# Antibody Fv variants against a PepSY domain-containing protein

The antibody Fv studied here covers one side of a helix in a PepSY domain-containing protein, along with the neighbouring strands and loops. All structures and outcomes are model predictions, and experiments might show otherwise.

Target: MLSRSLWYAPALALLALVALAAYRAGMQAAELTETEAIEAAATLYVETGPEGAEISDCTGRPAEAPVWIEVTCAREDLAHVYEMDRLGRILHARVRRGPQT

Starting Fv: VH: DVQLVESGGGLVQPGGSLRLSCTVSGISISTMVMTWVRQAPGKGLEYIGYIIPGSFTSYADSVKGRFTISKDTSKNTVYLQMNSLRAEDTAVYYCARLSQNPKGPGLWGQGTLVTVSS VL: DIQMTQSPSTLSASVGDRVTITCQSSQNNDDDYSVSWYQQKPGKAPKLLIYWETNLQSGVPSRFSGSGSGTEFTLTISSLQPDDFATYYCAGFTPTPLVTFGQGTKLEIK

Structure prediction before any mutation:
Amino acid sequence: MLSRSLWYAPALALLALVALAAYRAGMQAAELTETEAIEAAATLYVETGPEGAEISDCTGRPAEAPVWIEVTCAREDLAHVYEMDRLGRILHARVRRGPQT
Amino acid sequence: DVQLVESGGGLVQPGGSLRLSCTVSGISISTMVMTWVRQAPGKGLEYIGYIIPGSFTSYADSVKGRFTISKDTSKNTVYLQMNSLRAEDTAVYYCARLSQNPKGPGLWGQGTLVTVSS
Amino acid sequence: DIQMTQSPSTLSASVGDRVTITCQSSQNNDDDYSVSWYQQKPGKAPKLLIYWETNLQSGVPSRFSGSGSGTEFTLTISSLQPDDFATYYCAGFTPTPLVTFGQGTKLEIK
């Protein structure tokens, strides 16, 4: 009884390590993909936006289809909003004025 | 120091396809905003589209659905795939790097001519 | 979409003249809207002259200047030189479309 349980411990530990590695890889891949979209939109914002535009002005949030992620880059009362899909398209880009909520 | 060189232009029939290349030297395109601009003979400049980090793209309405911008960062090259070509697509095609300082396309290639004619 | 309208289409002037080229946008300027000016000679790519409405690009002679805000923008050459005969374009930058060019102004020798 006890010795059979101990024989399974290395296998269970290996399965747990594999599951943790797969989970971390999935988390990193998902973060990297969303991070890439935010960084891409932020690069566009810095290159096309108001003087003094910074990457730190930008935040992303999930959106509903057909938009995958919406990136908002805001300073003071002006925001650029980029709507992006998983196919690598910028579907819409607009300027919003007024208090950023 | 930094150079952009377009290639792949030529004569093509209406409805045909052509792929342009923009090879960049002196700087990596992986973090750049790269754009295509065209100029019909005797006409002004027309924006086509751009590609940014992560290979996200956007297009002018006149070419949307027919043209595709892509890149190969290992070759430091941006591509313009042109499909369903029309006579009005006849132009010199420039690639350019867009930046904030100086604002806008500040580095341009010398252009490549595309002629769409039967 | 924003449109940029240049005037005049053609301008004839003599060396030493002061010339002004005008560009009007179809939408009001905002903080992220900017205007640049380009010079193009036949068979050559456009060359950036002015960015952010007023900033002179490195290596561009100081006789070039830009001004304007809102919907009206100008390029001025204070004393025209032989090398300045070319076509000039304004360009507007917005989130979409990213770049819109004016239709151009051909500056010809009188």
């Amino acid at each position: 009884m006890l010795s059979r349980s101990l024989w399974y411990a290395p296998a269970l530990a290996l399965l747990a390590l594999v599951a943790l590695a797969a989970y971390r890889a999935g988390m990193q891949a998902a973060e990297l993909t969303e991070t890439e979209a935010i960084e891409a939109a932020a690069t566009l914002y810095v290159e096309t936006g108001p003087e003094g535009a910074e990457i730190s002005d930008c935040t992303g949030r999930p959106a509903e289809a057909p938009v995958w992620i919406e990136v908002t880059c805001a300073r003071e009362d002006l925001a650029h909003v980029y709507e992006m899909d998983r196919l690598g398209r910028i579907l819409h880009a607009r300027v919003r004025r007024g208090p950023q909520t | 120091d930094v150079q952009l060189v377009e290639s792949g232009g030529g004569l093509v029939q209406p409805g045909g396809s052509l792929r342009l290349s923009c090879t960049v030297s002196g700087i990596s395109i992986s973090t750049m905003v790269m754009t295509w601009v065209r100029q019909a003979p005797g006409k002004g400049l027309e924006y086509i589209g751009y590609i940014i980090p992560g290979s996200f793209t956007s297009y002018a309405d006149s070419v949307k659905g027919r043209f595709t911008i892509s890149k190969d960062t290992s070759k430091n090259t941006v591509y313009l795939q042109m499909n369903s070509l029309r006579a009005e697509d006849t132009a010199v095609y420039y690639c350019a790097r867009l930046s904030q300082n100086p604002k806008g396309p500040g580095l341009w290639g010398q252009g490549t001519l595309v002629t769409v004619s039967s | 979409d924003i449109q940029m309208t240049q005037s005049p289409s053609t301008l004839s002037a003599s060396v030493g003249d002061r010339v002004t080229i005008t560009c009007q946008s179809s939408q009001n300027n905002d903080d992220d809207y900017s205007v640049s000016w380009y010079q193009q000679k036949p068979g050559k790519a456009p060359k950036l002259l002015i960015y952010w409405e007023t900033n002179l690009q490195s290596g561009v002679p100081s006789r070039f200047s830009g001004s304007g805000s809102g919907t009206e923008f100008t390029l001025t050459i204070s004393s025209l030189q032989p090398d300045d005969f070319a076509t000039y374009y304004c360009a507007g930058f917005t989130p979409t479309p990213l770049v819109t060019f004016g239709q151009g102004t051909k500056l010809e020798i009188k």

Numbering is sequential along each chain. H: and L: mark the binder's heavy and light chains, and target residues have no prefix. Each variant is built on, and compared with, the baseline, the best design so far.

Initially, CDR-H2 lies across the target's A37, A40, L44, M84 and I90, while CDR-H3 meets the helix end around E47. The light chain reaches the strand residues H80, A93, V95 and R97.

## CDR-H2 and the helix end

H:Y50N/H:T57Q is inferior by the score. H:Y50 packs against L44 and I90, whereas the shorter, polar asparagine finds no steady partner, and the pose shifts. H:Q57 keeps the main-chain hydrogen bonds to G88 and I90, so lost hydrophobic cover at H:50 is the likelier cause.

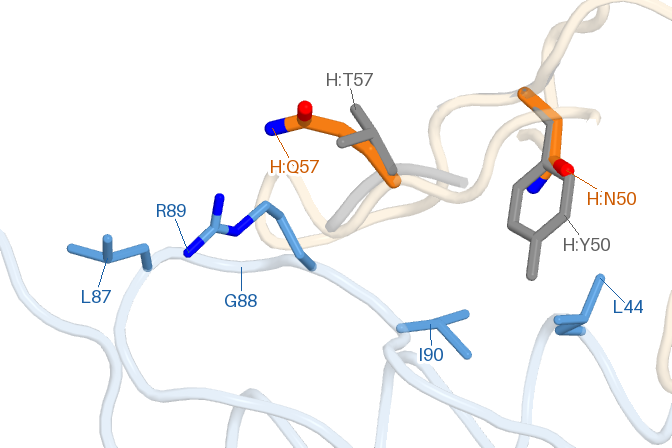
H:Y50N/H:T57Q near L44, G88 and I90, with old side chains gray, new ones orange and target residues blue. Throughout, dashed lines are the polar contacts of just the one model drawn; only those that persist from model to model count as bonds in the text.

H:V33Q/H:S58W/L:P95M is predicted to weaken binding. In the baseline, H:V33 rests on E47, H:S58 grazes I90, and L:P95 sits against H80, A93 and V95. All three replacements are larger and may crowd the interface, but the variant has no reliable pose to confirm this.

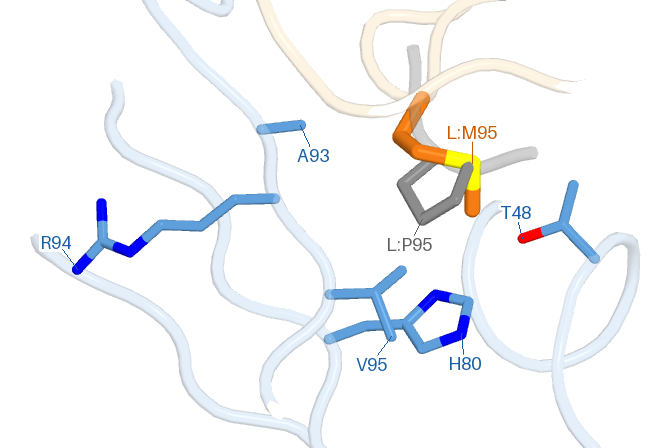
L:P95M near H80, A93 and V95.

With H:F56Y/H:L98Y, predicted binding weakens sharply. H:F56 occupies a largely nonpolar patch formed by A37, A40, M84, G88 and I90, and H:L98 lies against E47. The variant cannot be placed with confidence. Burying a hydroxyl at H:56 could be costly, as could added bulk at H:98.

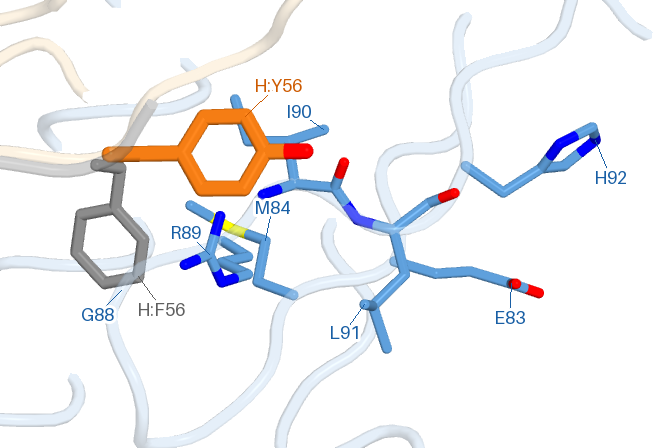
H:F56Y laid onto the baseline pose, near M84, G88 and I90.

H:K103H leaves the score essentially unchanged and is not kept. The lysine packs on E47 and T48 and hydrogen-bonds to the backbone of T48 and G49. Histidine retains only the T48 interactions, suggesting that lysine's full reach is dispensable.

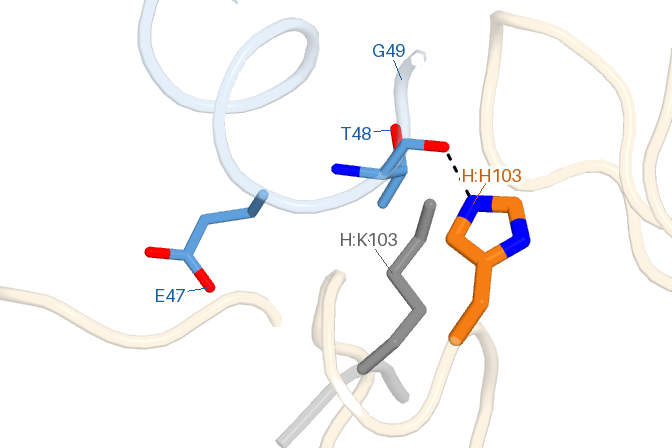
H:K103H beside E47, T48 and G49.

H:S99N/H:K103Y/L:T96W is far inferior by the score. It replaces a serine at the fringe of E47, the lysine at the helix end and a threonine on A93. No credible pose emerges, so the damage cannot be assigned to any one edit.

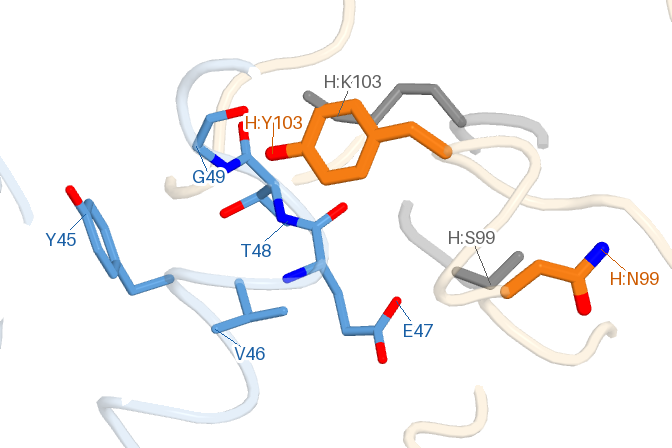
H:S99N and H:K103Y laid onto the baseline pose, near E47, T48 and G49.

H:Y50F/H:S99T is predicted to strengthen binding and becomes the baseline. Phenylalanine keeps the packing on L44 and I90, which suggests that the ring matters more than the hydroxyl. H:T99 hydrogen-bonds to the backbone of E47, a residue the serine only brushed. Either edit could supply the gain, which comes despite some lost packing by H:F56, H:Q100 and H:K103.

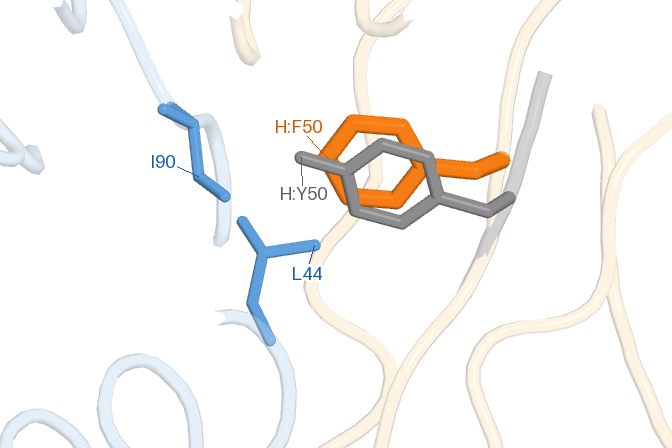
H:Y50F against L44 and I90.

Predicted binding is much weaker with H:R97H/H:N101F/L:D31Y. In this baseline, H:R97 forms a salt bridge with E47, H:N101 makes a main-chain hydrogen bond to it, and L:D31 skims R94 and V95. The variant's placement is uncertain. Histidine, shorter and mostly neutral, would probably forfeit the salt bridge, though the other edits may share the blame.

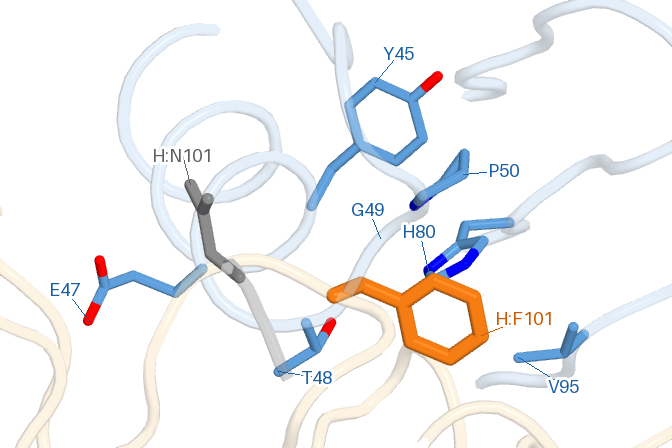
H:N101F laid onto the baseline pose, near E47, G49 and P50.

## CDR-L3 and the strands

L:S34Q/L:P95V is inferior by the score. L:Q34 just reaches T48 and G49, where serine had no steady contact. L:V95 adds Y82 and V95 to the proline's current contact with A93, but H:Q100 loses its main-chain hydrogen bond to E47. The extra packing may not repay that loss or the loss of proline's rigidity.

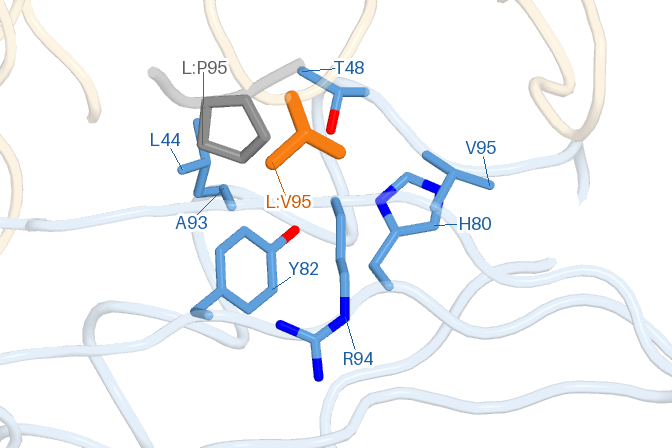
L:P95V near Y82, A93 and V95.

L:F93I is predicted to weaken binding greatly. Neither side chain touches the target steadily, so the contacts do not explain the result. The aromatic ring may support the shape of CDR-L3 or its fit against the heavy chain.

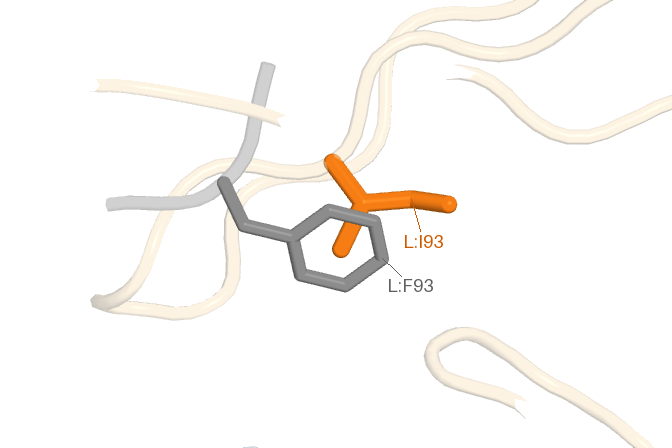
L:F93I, with no target residue close enough to be drawn.

L:T96Y is superior by the score and is carried forward. Threonine only grazes I90, H92 and A93, whereas tyrosine packs against H92 and A93, and L:P95 regains contact with H80. A broad, flat ring plausibly covers this strand better than a short side chain can.

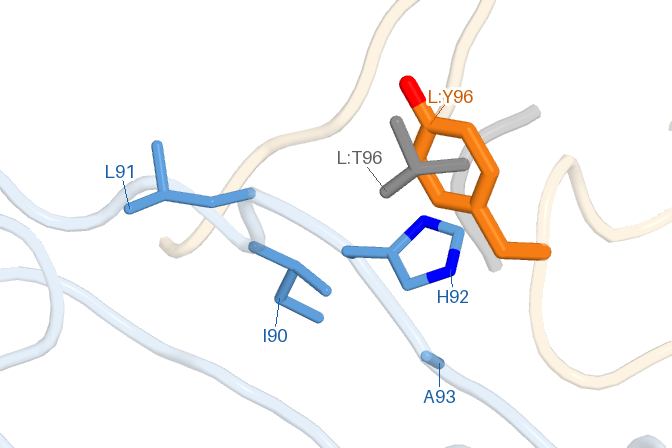
L:T96Y alongside I90, L91, H92 and A93.

## The heavy-chain loops along the helix

H:G54N/H:N101G is far inferior by the score. H:G54 lies at the edge of L32, and H:N101 now only skirts the stretch from V46 to E51. The variant has no dependable pose. Removing one glycine and introducing another may disturb both loop conformations.

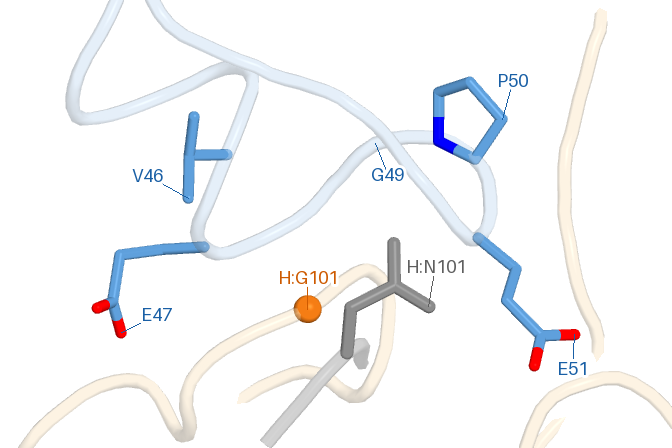
H:N101G laid onto the baseline pose, near V46, E47 and P50.

For H:T31D/H:I52A, the prediction is stronger binding, and both edits are retained. H:D31 touches T43 lightly, as threonine did, and also brushes E47. Alanine gives up most of isoleucine's packing on A40, while H:F56 gains E36 and W68. Trimming H:52 may let that ring settle more fully, although neither edit is tested alone.

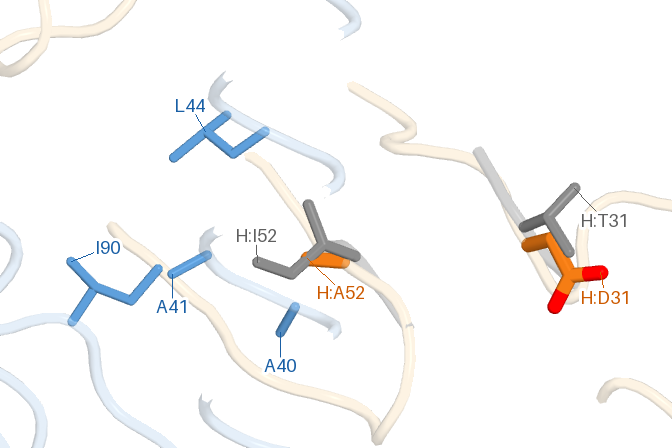
H:T31D/H:I52A, with A40, L44 and I90 drawn.

H:M32R/H:T57V/L:N29D is superior by the score and forms the new baseline. H:R32 stays peripheral, grazing T43 as well as E47. H:V57 preserves the main-chain bonds to G88 and I90 and adds packing on R89, as suits a nonpolar, strand-favoring residue. L:D29, at a previously unengaged position, hydrogen-bonds through its backbone to R97, as does L:D31. H:P53 also gains A40, and H:F56 gains L32. The credit cannot be divided among the edits.

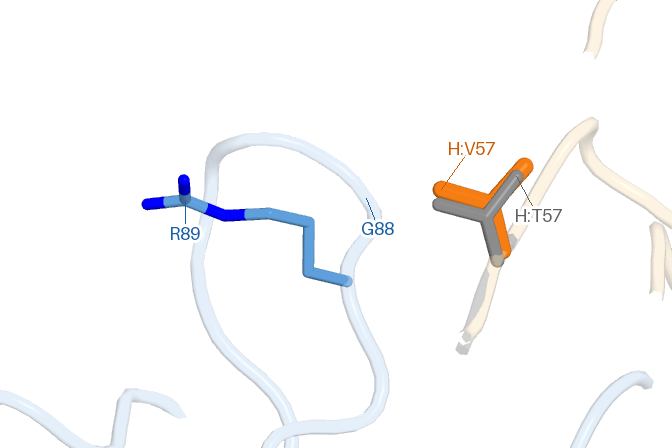
H:T57V beside G88 and R89.

## The nonpolar patch and the light-chain contacts

H:F56H/L:D30Y is predicted to weaken binding substantially. H:F56 by now contacts L32, E36, A37, A40, W68, M84 and G88, whereas histidine merely skims G88 and R89. L:Y30 loses the aspartate's faint contact with R97. The pose shifts, and H:V33 and H:F50 leave L44. A polar ring probably suits the patch poorly, though the acid removed near R97 may also matter.

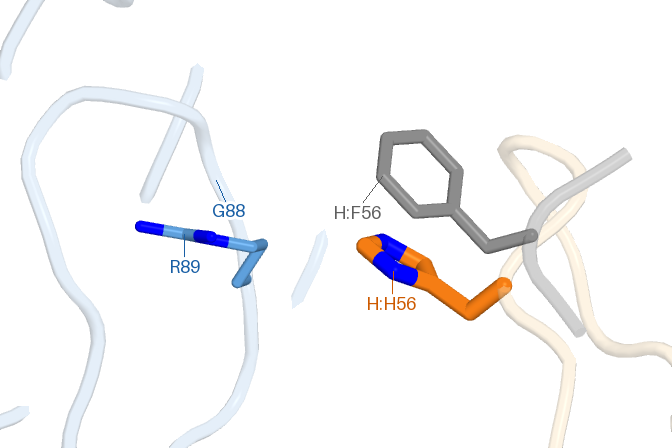
H:F56H near G88 and R89, with the old binder laid onto the new pose.

L:D30P/L:P95V/L:L98Y is far inferior by the score. It alters the aspartate near R97, the proline on H80, A93 and V95, and the leucine on T48. With no trustworthy pose, altered loop geometry and crowding at T48 are only possible explanations.

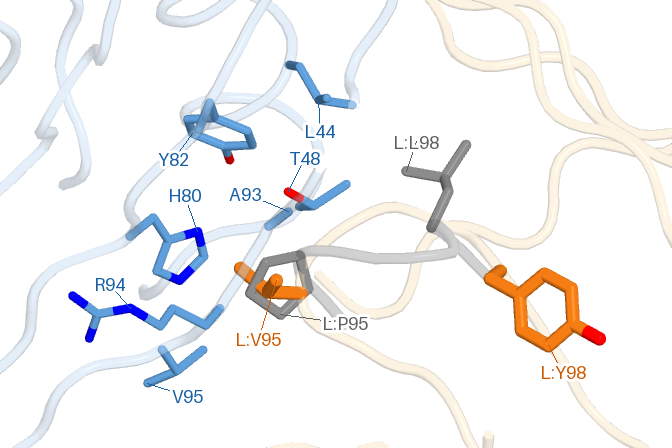
L:P95V and L:L98Y near T48, H80, A93 and V95.

H:L98I/L:P95T brings a large predicted weakening of binding. Isoleucine loses the leucine's light contact with E47 and T48. Threonine keeps A93 and V95 but trades H80 for R94, and L:D31 loses its bond to R97. These modest changes hardly explain so large a drop, and the loss of proline's backbone constraint may contribute.

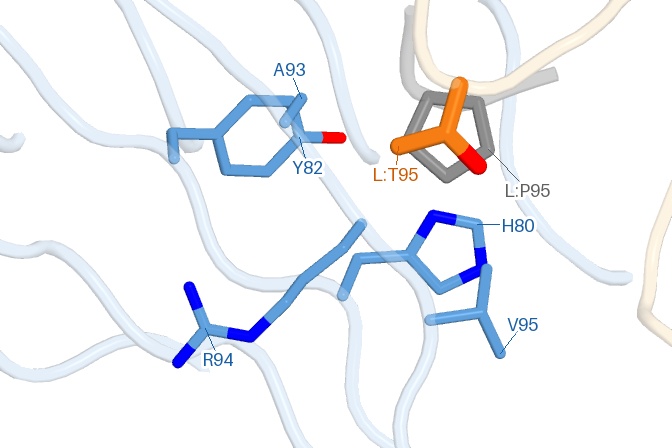
L:P95T among H80, A93, R94 and V95.

By the score, H:S58G/L:F93G is markedly inferior. H:G58 grazes I90 as serine did, while L:G93 loses the ring's marginal contact with T48. The pose shifts, taking H:V33 off T43, H:P53 off A40 and H:F56 off W68. Together with L:F93I, this points to a structural role for L:F93, although the glycine at H:58 may also loosen CDR-H2.

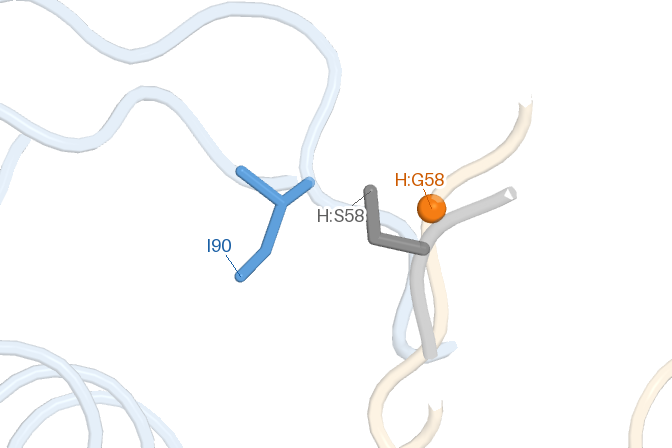
H:S58G next to I90.

L:D31A has no appreciable effect on predicted binding and is not adopted. The backbone hydrogen bond to R97 gives way to slight contact with V95 and R97, suggesting that neither this bond nor the carboxylate contributes much.

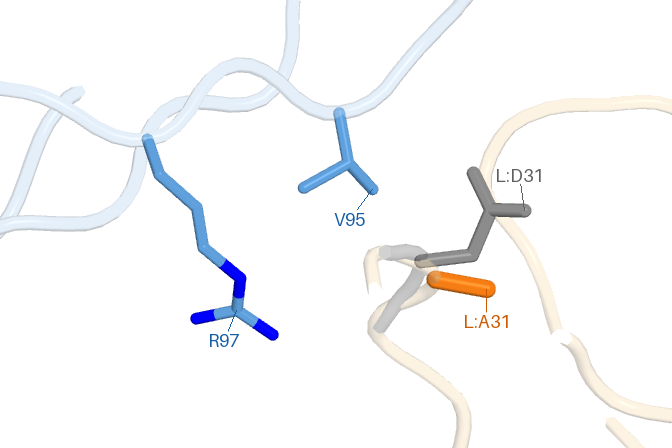
L:D31A near V95 and R97.

## The whole interface

The best design combines H:T31D/H:M32R/H:Y50F/H:I52A/H:T57V/H:S99T with L:N29D/L:T96Y. It is far superior to the starting Fv by the score, and its interface is predicted with confidence.

Final Fv: VH: DVQLVESGGGLVQPGGSLRLSCTVSGISISDRVMTWVRQAPGKGLEYIGFIAPGSFVSYADSVKGRFTISKDTSKNTVYLQMNSLRAEDTAVYYCARLTQNPKGPGLWGQGTLVTVSS VL: DIQMTQSPSTLSASVGDRVTITCQSSQNDDDDYSVSWYQQKPGKAPKLLIYWETNLQSGVPSRFSGSGSGTEFTLTISSLQPDDFATYYCAGFTPYPLVTFGQGTKLEIK

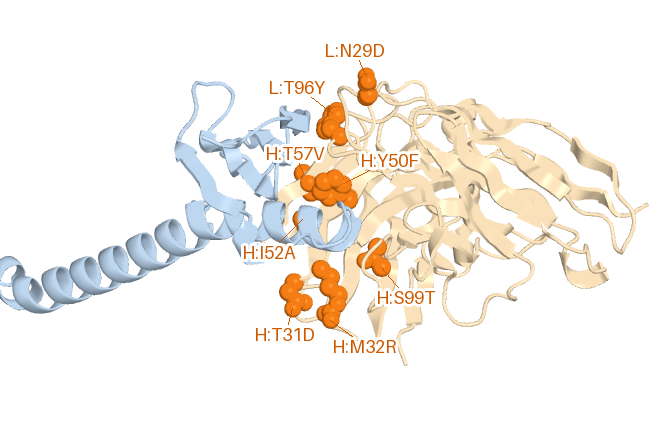
The final complex, with the target pale blue, the binder pale orange and side chains that differ from the start as orange spheres.

Across the helix and adjoining loop, the predictions favor nonpolar rings: H:F56 in the patch around A37, A40, W68 and M84, and H:F50 on L44 and I90. Alanine at H:52 and valine at H:57 suit this arrangement, with the main chain of H:57 bonded to G88 and I90. At the helix end, they favor compact H:V33 on T43, L44 and E47, and hydrogen bonds from H:T99 and H:Q100 to the E47 backbone.

On the strands, the preferred residues are proline at L:95, against H80, A93 and V95, and tyrosine at L:96, over L91, H92 and A93. CDR-L1 adds backbone bonds to R97, and L:D32 hydrogen-bonds to H80. L:W52 covers P50 and E51 in the nearby loop.

H:103 tolerates histidine and L:31 tolerates alanine. The predictions argue against replacing L:F93, despite its scant target contact. Less certainly, because the evidence comes from combined edits, they disfavor asparagine at H:50, more polar rings at H:56, replacement of L:P95 or H:R97, and adding or removing loop glycines.